# Fitting an antibody to a charged face of an XRE family regulator

A surface crowded with arginine and lysine poses a chemical problem for a binder, which must pair with charges that water already solvates well while also covering the nonpolar patches between them. The site studied here, on a bacterial XRE family transcriptional regulator, combined such basic residues with a glutamate, hydrophobic side chains and exposed loop backbone. The binder was an antibody Fv.

Target sequence: MRGIDKNSIYFDEFAIFTEKLRGKIRQLRKEKKLTQEEMENFELSLRQFQRIESGATINVTLSNLYKISKALNISLSQLLDL

Starting design: VH: QVQLQESGPGLVKPSETLSLTCTVSGGSSIISRYFWGWIRQPPGKGLEWIGSIFNNEIINYNPSLKSRVTISVDTSKNQFSLKMNSMTAADTAVYYCARQEIRPNEDYEDDLYKVFDYWGQGTLVTVSS VL: QSALTQPPSVSGAPGQRVAISCTGSSANIGDRLPVHWYQQLPRTAPKLLIYGGNKRASGVPDRFSGSQSGTSASLVITGLQPEDEADYFCQSLDLADPILVFGTGTKVTVL

Folding the sequences together gives this model.
């Protein structure tokens, strides 16, 4: 199944959604004093996590969001409450 | 065609606050649809990203400046603003506003990049006693 | 501070080829993040020249080309013209902090 790309009618709004999500992830990580490297303890490679947190990728998998929620010690629904 | 125009004082005393405004006009210039950035250039030197904003909802600051910078949007005037506290001589620079776009990378399906496609003319801000 | 390094200056005679390097790290250019280039003519604002690594902005002549490989990018100007005398800046995203990072700038002089 394809994600959202430049031809999607949803591209602009989803890019904004992703920017909000990555910003919240960065804020919560910093509040918990976690380094980006420490996300590897939750099965997120440094490269994968940095690309998510920087907004270098538009399509974040549900499984990666789940791992992030575990690292941040919040529910997935709380993470997605933007 | 989108046009950006900086306005504000050209002279600021040390320790005081810089306040600049960027007015967006022309083309498809709906301020609430785009990211907008502030970039500065000290005389004879390179460019430094200060921060970017989307509709007062998403604000990203350069960490080196975050403690003294505030960026905001006024949608009713189609303007966005920069305030920078505690100005010093090192803050003397030309200050630019610019439109920031998020674009898909055509070589890698899920990748995005961020680029500044329209710039204002810039305004020189001198910090002097 | 800048994370992308450029030579301070390059020069060439009219009609010649010049190349401007932009060197980063594994946290930016080396992680397939595209490099953008801006031309700043004397006493003017920067103008987008190359984006997405190798795409020319509207109105930019085809004598300007961009490429990147490894941790470096290059802007090449062929058929150098007097009006190409300007400062050139690269820009990318640095993943580690994350910040939008510019290069140190290169002055192109046409002899």
């Amino acid at each position: 199944m394809r994600g959202i790309d430049k031809n999607s009618i949803y591209f602009d709004e989803f890019a904004i959604f992703t920017e909000k999500l990555r910003g919240k992830i960065r804020q919560l990580r910093k509040e918990k004093k976690l380094t980006q490297e420490e996300m590897e303890n939750f099965e997120l490679s440094l490269r994968q996590f940095q690309r998510i947190e920087s907004g270098a990728t538009i399509n974040v998998t549900l499984s990666n969001l789940y791992k992030i929620s575990k690292a941040l010690n919040i529910s997935l629904s709380q993470l997605l409450d933007l | 065609q989108v046009q950006l125009q900086e306005s504000g004082p050209g002279l600021v005393k040390p320790s005081e606050t810089l306040s600049l405004t960027c007015t967006v006009s022309g083309g498809s210039s709906i301020i609430s649809r785009y990211f907008w950035g502030w970039i500065r250039q000290p005389p004879g030197k390179g460019l430094e990203w200060i921060g970017s904003i989307f509709n007062n909802e998403i604000i990203n600051y350069n960490p080196s400046l975050k403690s003294r910078v505030t960026i905001s949007v006024d949608t009713s005037k189609n303007q966005f603003s920069l305030k920078m506290n505690s100005m010093t001589a090192a803050d003397t620079a030309v200050y630019y506003c610019a439109r920031q776009e998020i674009r898909p990378n055509e070589d890698y399906e899920d990748d995005l990049y961020k680029v500044f496609d329209y710039w204002g003319q810039g305004t020189l801000v001198t910090v002097s006693s | 501070q800048s994370a992308l390094t450029q030579p301070p200056s390059v020069s060439g005679a009219p009609g010649q080829r010049v190349a401007i390097s932009c060197t980063g790290s594994s946290a930016n250019i080396g992680d397939r993040l595209p490099v953008h280039w801006y031309q700043q003519l004397p006493r003017t604002a920067p103008k987008l020249l190359i984006y997405g690594g190798n795409k020319r902005a509207s109105g930019v002549p085809d004598r300007f080309s961009g490429s990147q490989s490894g941790t470096s990018a290059s802007l090449v100007i062929t058929g150098l013209q007097p009006e190409d005398e300007a400062d050139y800046f690269c820009q990318s995203l640095d993943l580690a902090d994350p910040i939008l990072v510019f290069g140190t700038g290169t002055k192109v002089t046409v002899l």

The structures were computed rather than measured, as were the binding changes, which reflect how a structure prediction model judged each variant's interface. Heavy- and light-chain residues carry the prefixes H: and L:, target residues carry none, and numbering is sequential along each chain. Each round mutated the baseline, the best design up to that point.

## Round 1: H:F35N and H:K114G

H:F35N with H:K114G was predicted to impair binding severely, and the starting design remained the baseline. In CDR-H1, H:F35 had packed against I16 and E19, while H:K114 in CDR-H3 had formed a salt bridge with E19 and a hydrogen bond to the S54 backbone. The variant could not be placed reliably, perhaps because both partners of E19 were removed together.

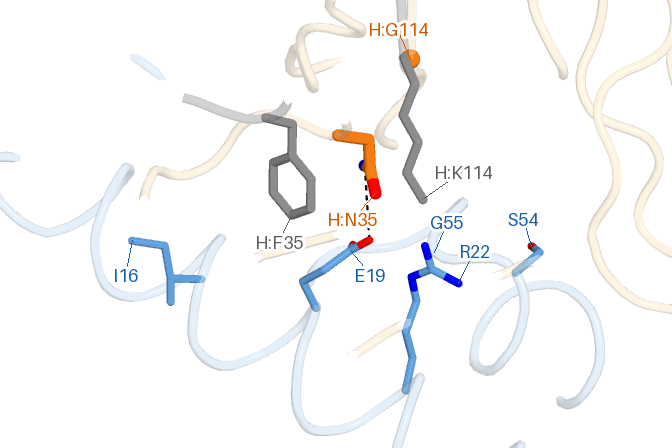
H:F35N and H:K114G near I16, E19 and S54, with old side chains in gray, new ones in orange and target residues in blue. Only one of the repeated predictions is pictured each time, with dashes for its possible hydrogen bonds; the text counts only contacts that most of the models share.

## Round 2: L:D97E and L:P98L

The CDR-L3 mutations L:D97E and L:P98L left predicted affinity about level and were not kept. The glutamate lost the aspartate's salt bridge and backbone hydrogen bond to R26, whereas the leucine added E53 to the proline's contacts with R26 and S54. Either these changes offset each other or neither mattered much.

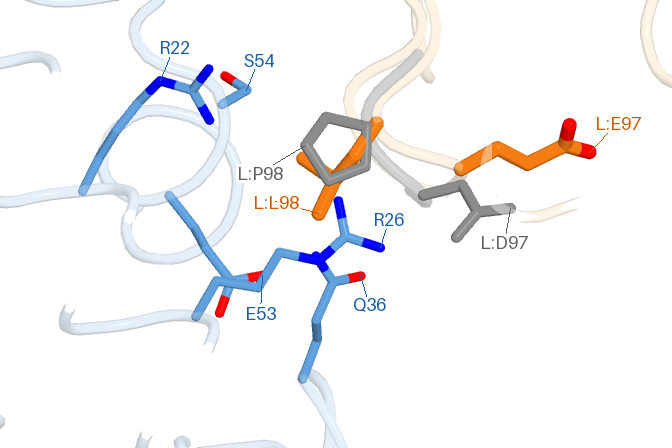
L:D97E and L:P98L beside R26, E53 and S54.

## Round 3: H:P104A and H:D110N

With H:P104A and H:D110N in CDR-H3, predicted affinity rose, and both entered the baseline. Alanine packed on K6 and F11 as proline had, and asparagine preserved the aspartate's hydrogen bonds to T57, I58 and N59, showing that these needed no charge. Apart from new packing of H:E106 on K6, the contacts offered little explanation for the gain.

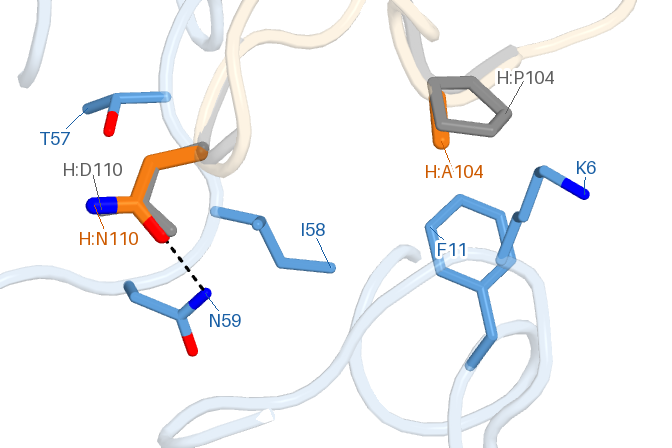
H:P104A and H:D110N with K6, F11, T57, I58 and N59.

## Round 4: H:D111K and H:L112D

Predicted affinity fell sharply with H:D111K and H:L112D, and both were discarded. H:D111 had formed a salt bridge with R51, and H:L112 had rested against F11, T57 and I58 while pairing its backbone with that of A56. No dependable binding mode emerged. Lysine would be expected to repel R51, and aspartate to resist burial in a hydrophobic patch.

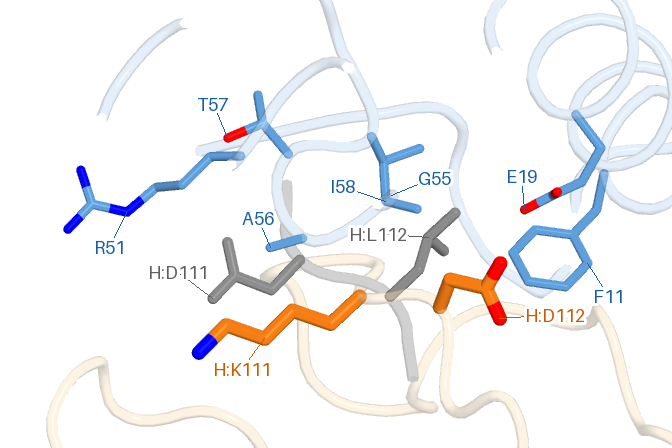
H:D111K and H:L112D near F11, R51, A56 and I58.

## Round 5: H:F54D, H:N110S, H:L112D and L:P98S

Together, H:F54D, H:N110S, H:L112D and L:P98S were predicted to impair binding greatly, so the baseline stood. The original residues had covered I16 (H:F54), the T57–N59 loop (H:N110), F11 and I58 (H:L112), and R26 and S54 (L:P98). The variant's position on the target was again uncertain. The recurrence of H:L112D cast suspicion on it, although the other mutations could have contributed.

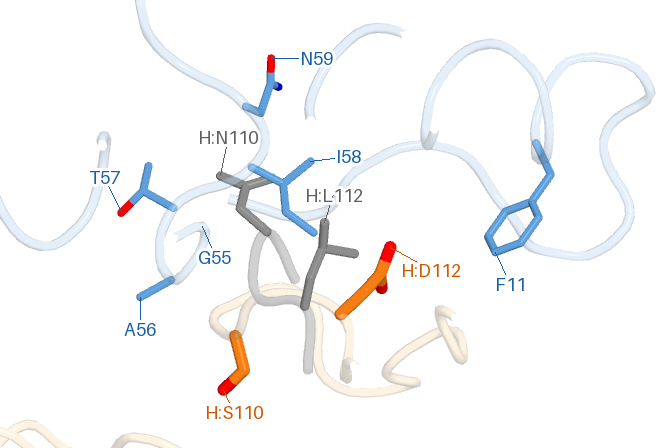
H:N110S and H:L112D beside F11, T57, I58 and N59.

## Round 6: H:K114R and L:L95I

H:K114R and L:L95I were predicted to improve binding and were carried forward. Arginine kept the salt bridge to E19, still close to the like-charged R22, but now packed on G55 and hydrogen-bonded to its backbone instead of that of S54. Its broad guanidinium group may have spanned these partners better than lysine could. In CDR-L3, isoleucine retained Q50 and exchanged R51 for S54. Elsewhere, H:N60 switched its hydrogen bond from R22 to E19, and L:D97 lost its salt bridge to R26.

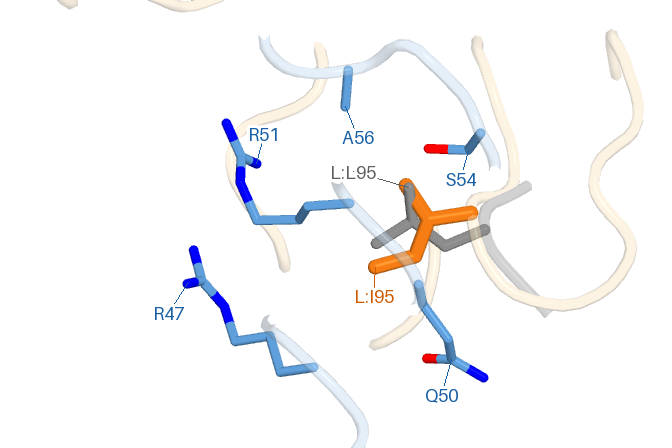
L:L95I among Q50, R51 and S54.

## Round 7: H:E106D and H:D111T

H:E106D and H:D111T made little difference to predicted affinity, and the baseline was retained. The shorter aspartate only grazed K6, giving up the glutamate's salt bridge, while threonine replaced the salt bridge to R51 with a hydrogen bond. Neither ion pair appeared essential, possibly because water competed for these charges.

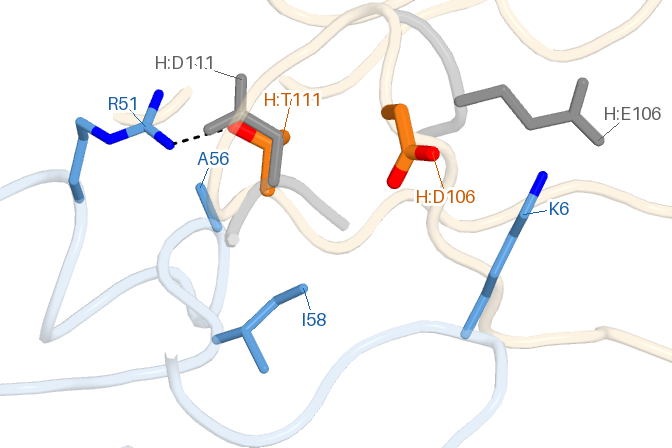
H:E106D and H:D111T with K6 and R51.

## Round 8: H:S29G, H:N60H, H:D111T and L:D97L

Predicted affinity rose with H:S29G, H:N60H, H:D111T and L:D97L, and all four joined the baseline. In CDR-H2, H:N60 had simply hydrogen-bonded to E19, whereas histidine also bonded to its backbone and packed on R22. Nearby, H:I58 gained contact with I16 and H:I102 with A15. H:T111 again hydrogen-bonded to R51, L:L97 gave up a backbone hydrogen bond and scarcely reached R26, and H:G29, like the serine before it, had no consistent partner. The histidine's ring offered a plausible explanation, but its effect was not isolated.

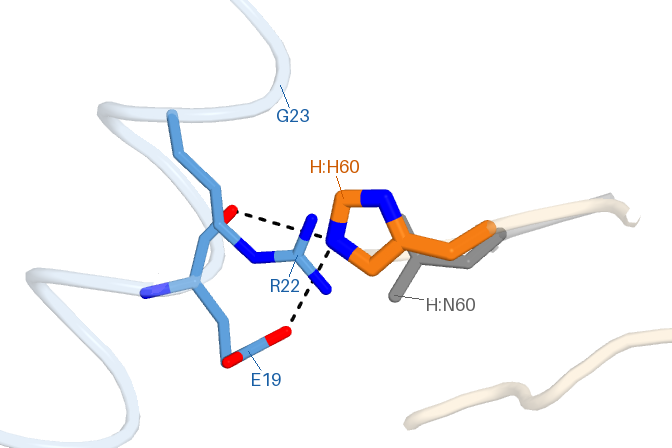
H:N60H beside E19, R22 and G23.

## Round 9: H:R114Y and L:I95Q

The pair H:R114Y and L:I95Q was predicted to impair binding and was set aside. Tyrosine maintained the G55 contacts and packed on E19, but offered a neutral hydrogen bond in place of the salt bridge. Glutamine added R51 and A56 to the isoleucine's contacts with Q50 and S54. Broader contact apparently did not compensate for the lost charge, the added polarity at L:95, or both.

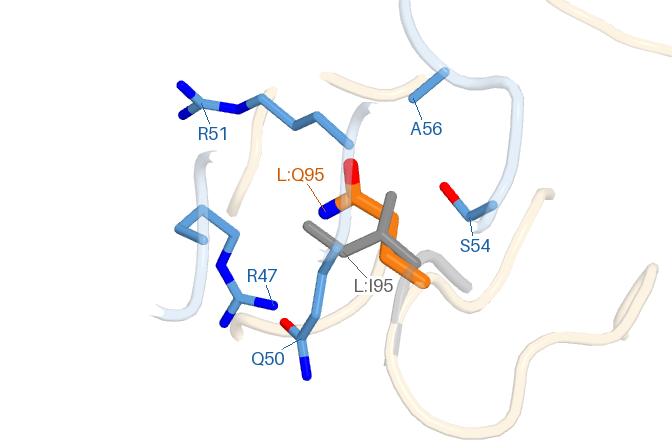
L:I95Q among Q50, R51, S54 and A56.

## Round 10: H:F35L and H:E57D

After H:F35L and H:E57D, predicted affinity was essentially unchanged, and neither was adopted. Leucine packed on I16, whereas phenylalanine had leaned on E19. In CDR-H2, aspartate preserved the salt bridge to K20 and added packing against it. An aromatic ring therefore seemed dispensable at H:35, and either acid could reach K20.

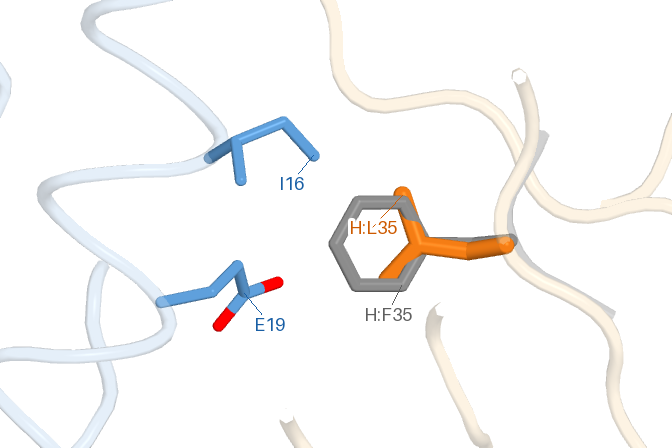
H:F35L next to I16 and E19.

## Round 11: H:F35H and L:L97K

H:F35H and L:L97K were predicted to have little effect on binding, leaving the baseline in place. Histidine traded the packing on E19 for faint contact with I16 and E19. Lysine restored a hydrogen bond from its own backbone to R26, an interaction that does not require any particular side-chain charge.

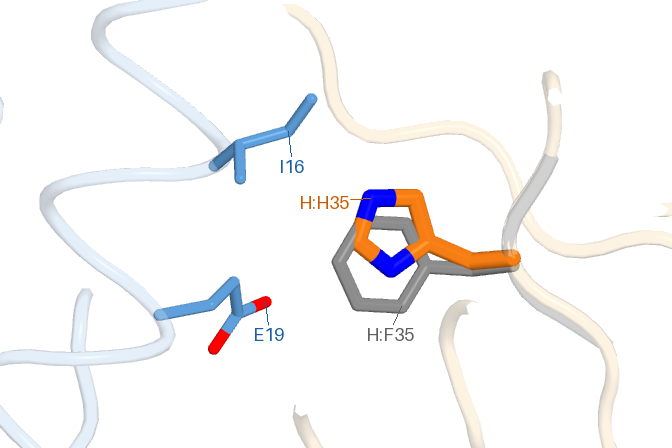
H:F35H next to I16 and E19.

## Round 12: H:I58V and H:L112F

With H:I58V and H:L112F, predicted affinity held steady, and the pair was not retained. Valine lost I16 but still packed on E19 and K20. Phenylalanine kept the leucine's contacts with F11, I58 and the A56 backbone, and extended to A15, T18 and T57. This patch seemed to accept a larger hydrophobe, though any benefit may have been masked by the smaller valine.

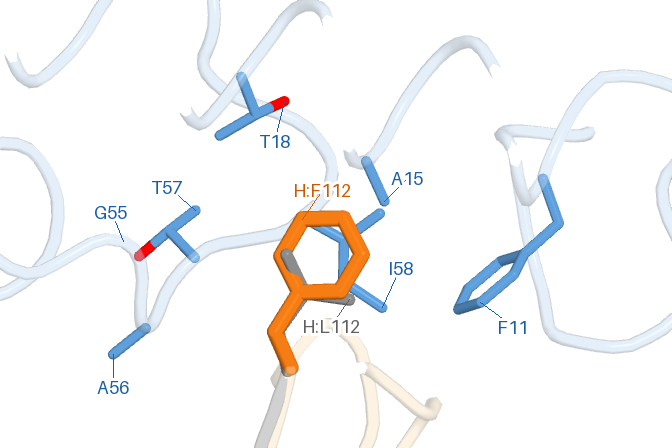
H:L112F among F11, A15, T18, T57 and I58.

## Round 13: H:F35L, H:H60Q, H:T111A and H:R114Y

Combining H:F35L, H:H60Q, H:T111A and H:R114Y lowered predicted affinity, so none was kept. Leucine only brushed I16, and alanine lost the hydrogen bond to R51. Glutamine hydrogen-bonded to E19 and R22 but lacked the histidine's packing and its bond to the E19 backbone. Tyrosine again forfeited the E19 salt bridge, a loss shared with round 9 and thus a likely contributor.

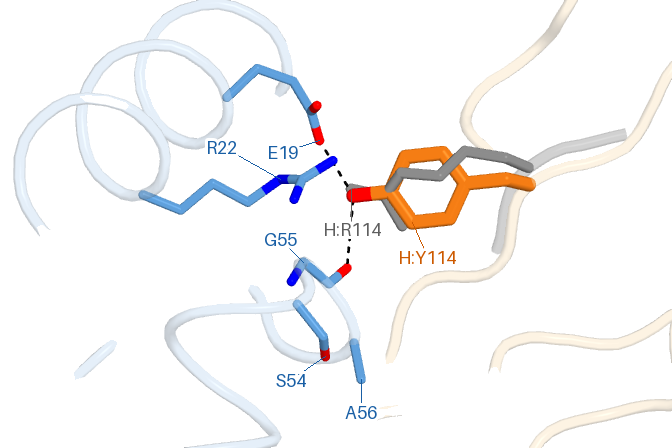
H:R114Y with E19, R22 and G55.

## Round 14: H:R103A, H:A104L, L:D31Y and L:P98I

H:R103A, H:A104L, L:D31Y and L:P98I brought a large fall in predicted affinity and were rejected. In CDR-L1, L:D31 had formed salt bridges with R47 and R51, whereas tyrosine merely packed against them. H:L104 extended its contacts to D5, the acid H:E106 came close to that same aspartate, and H:N110 lost its backbone pairing with I58. H:A103, like the arginine, hardly met F11, and L:I98 added contact with E53. Both the lost ion pairs and a disturbed CDR-H3 were plausible causes.

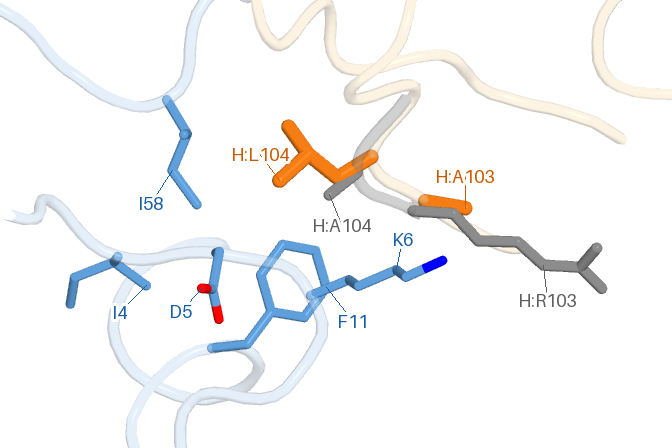
H:R103A and H:A104L near D5, K6 and F11.

## Round 15: H:F35D and L:D31L

H:F35D with L:D31L was predicted to impair binding drastically, and the baseline was unchanged. No credible complex was obtained. An aspartate replacing the ring against E19 would be expected to repel that glutamate, while leucine could not take over the salt bridges to R47 and R51.

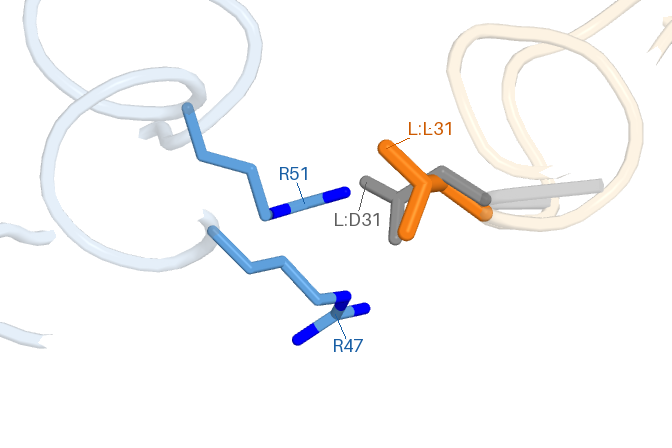
L:D31L beside R47 and R51, with the variant overlaid on the baseline's pose.

## Round 16: H:F35Y and L:L93S

Predicted affinity fell with H:F35Y and L:L93S, and neither was taken up. Tyrosine packed on E19 as phenylalanine had, though H:I102 lost contact with A15. In CDR-L3, serine gave up the leucine's packing on S54 and A56. That lost nonpolar cover was the more evident explanation, but the added hydroxyl at H:35 could not be excluded.

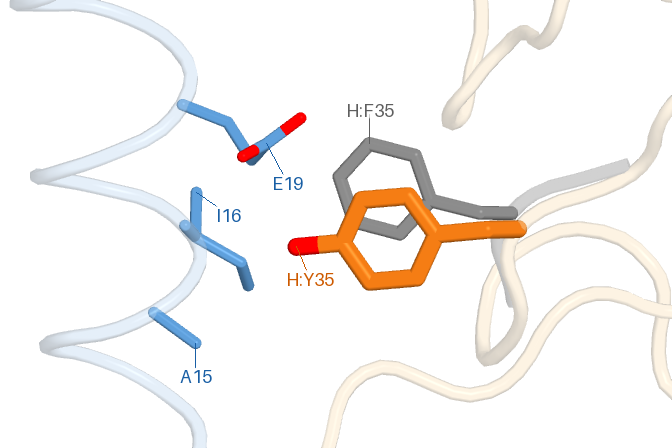
H:F35Y with A15, I16 and E19.

## The resulting design and the preferences of the site

The best design was the baseline from round 8, which carried H:S29G, H:N60H, H:P104A, H:D110N, H:D111T, H:K114R, L:L95I and L:D97L. Its interface was modelled with confidence, and its predicted affinity was far above that of the starting design.

Final design: VH: QVQLQESGPGLVKPSETLSLTCTVSGGSGIISRYFWGWIRQPPGKGLEWIGSIFNNEIIHYNPSLKSRVTISVDTSKNQFSLKMNSMTAADTAVYYCARQEIRANEDYENTLYRVFDYWGQGTLVTVSS VL: QSALTQPPSVSGAPGQRVAISCTGSSANIGDRLPVHWYQQLPRTAPKLLIYGGNKRASGVPDRFSGSQSGTSASLVITGLQPEDEADYFCQSLDIALPILVFGTGTKVTVL

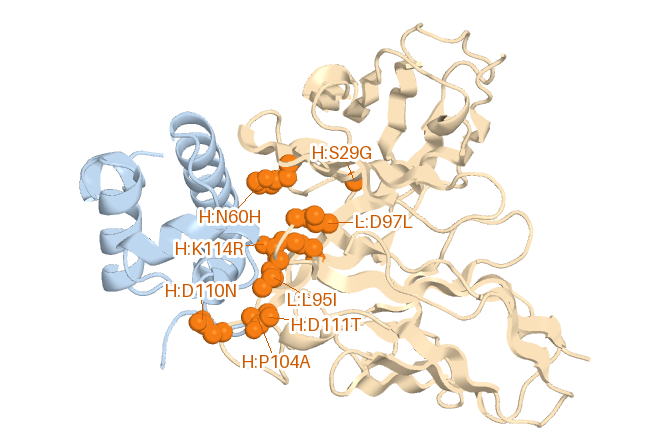
The whole final complex, with the target in pale blue, the binder in pale orange and side chains that differ from the start as orange spheres.

Because mutations always came in groups, preferences at individual positions remained inferences. Around E19, the predictions favored a cation at H:114, with arginine also reaching the G55 backbone, and histidine at H:60 against E19 and R22. On the basic side, they favored an acid at L:31 facing R47 and R51. A neutral hydrogen-bonding residue sufficed at H:111, either acid at H:57 paired with K20, and L:97 tolerated varied chemistry.

Between these charges, the predictions favored leucine or phenylalanine at H:112 against F11 and I58, a small residue at H:104, and asparagine at H:110 along the target's I58–N59 backbone. Aliphatic residues at L:93 and L:95 suited the stretch from Q50 to A56, and H:35 accepted phenylalanine, leucine or histidine.

The changes to avoid were those that accompanied predicted losses: an acid at the nonpolar contacts of H:35, H:54 or H:112, a cation at H:111 facing R51, small or polar replacements at L:93 and L:95, and removal of the charge at H:114 or L:31.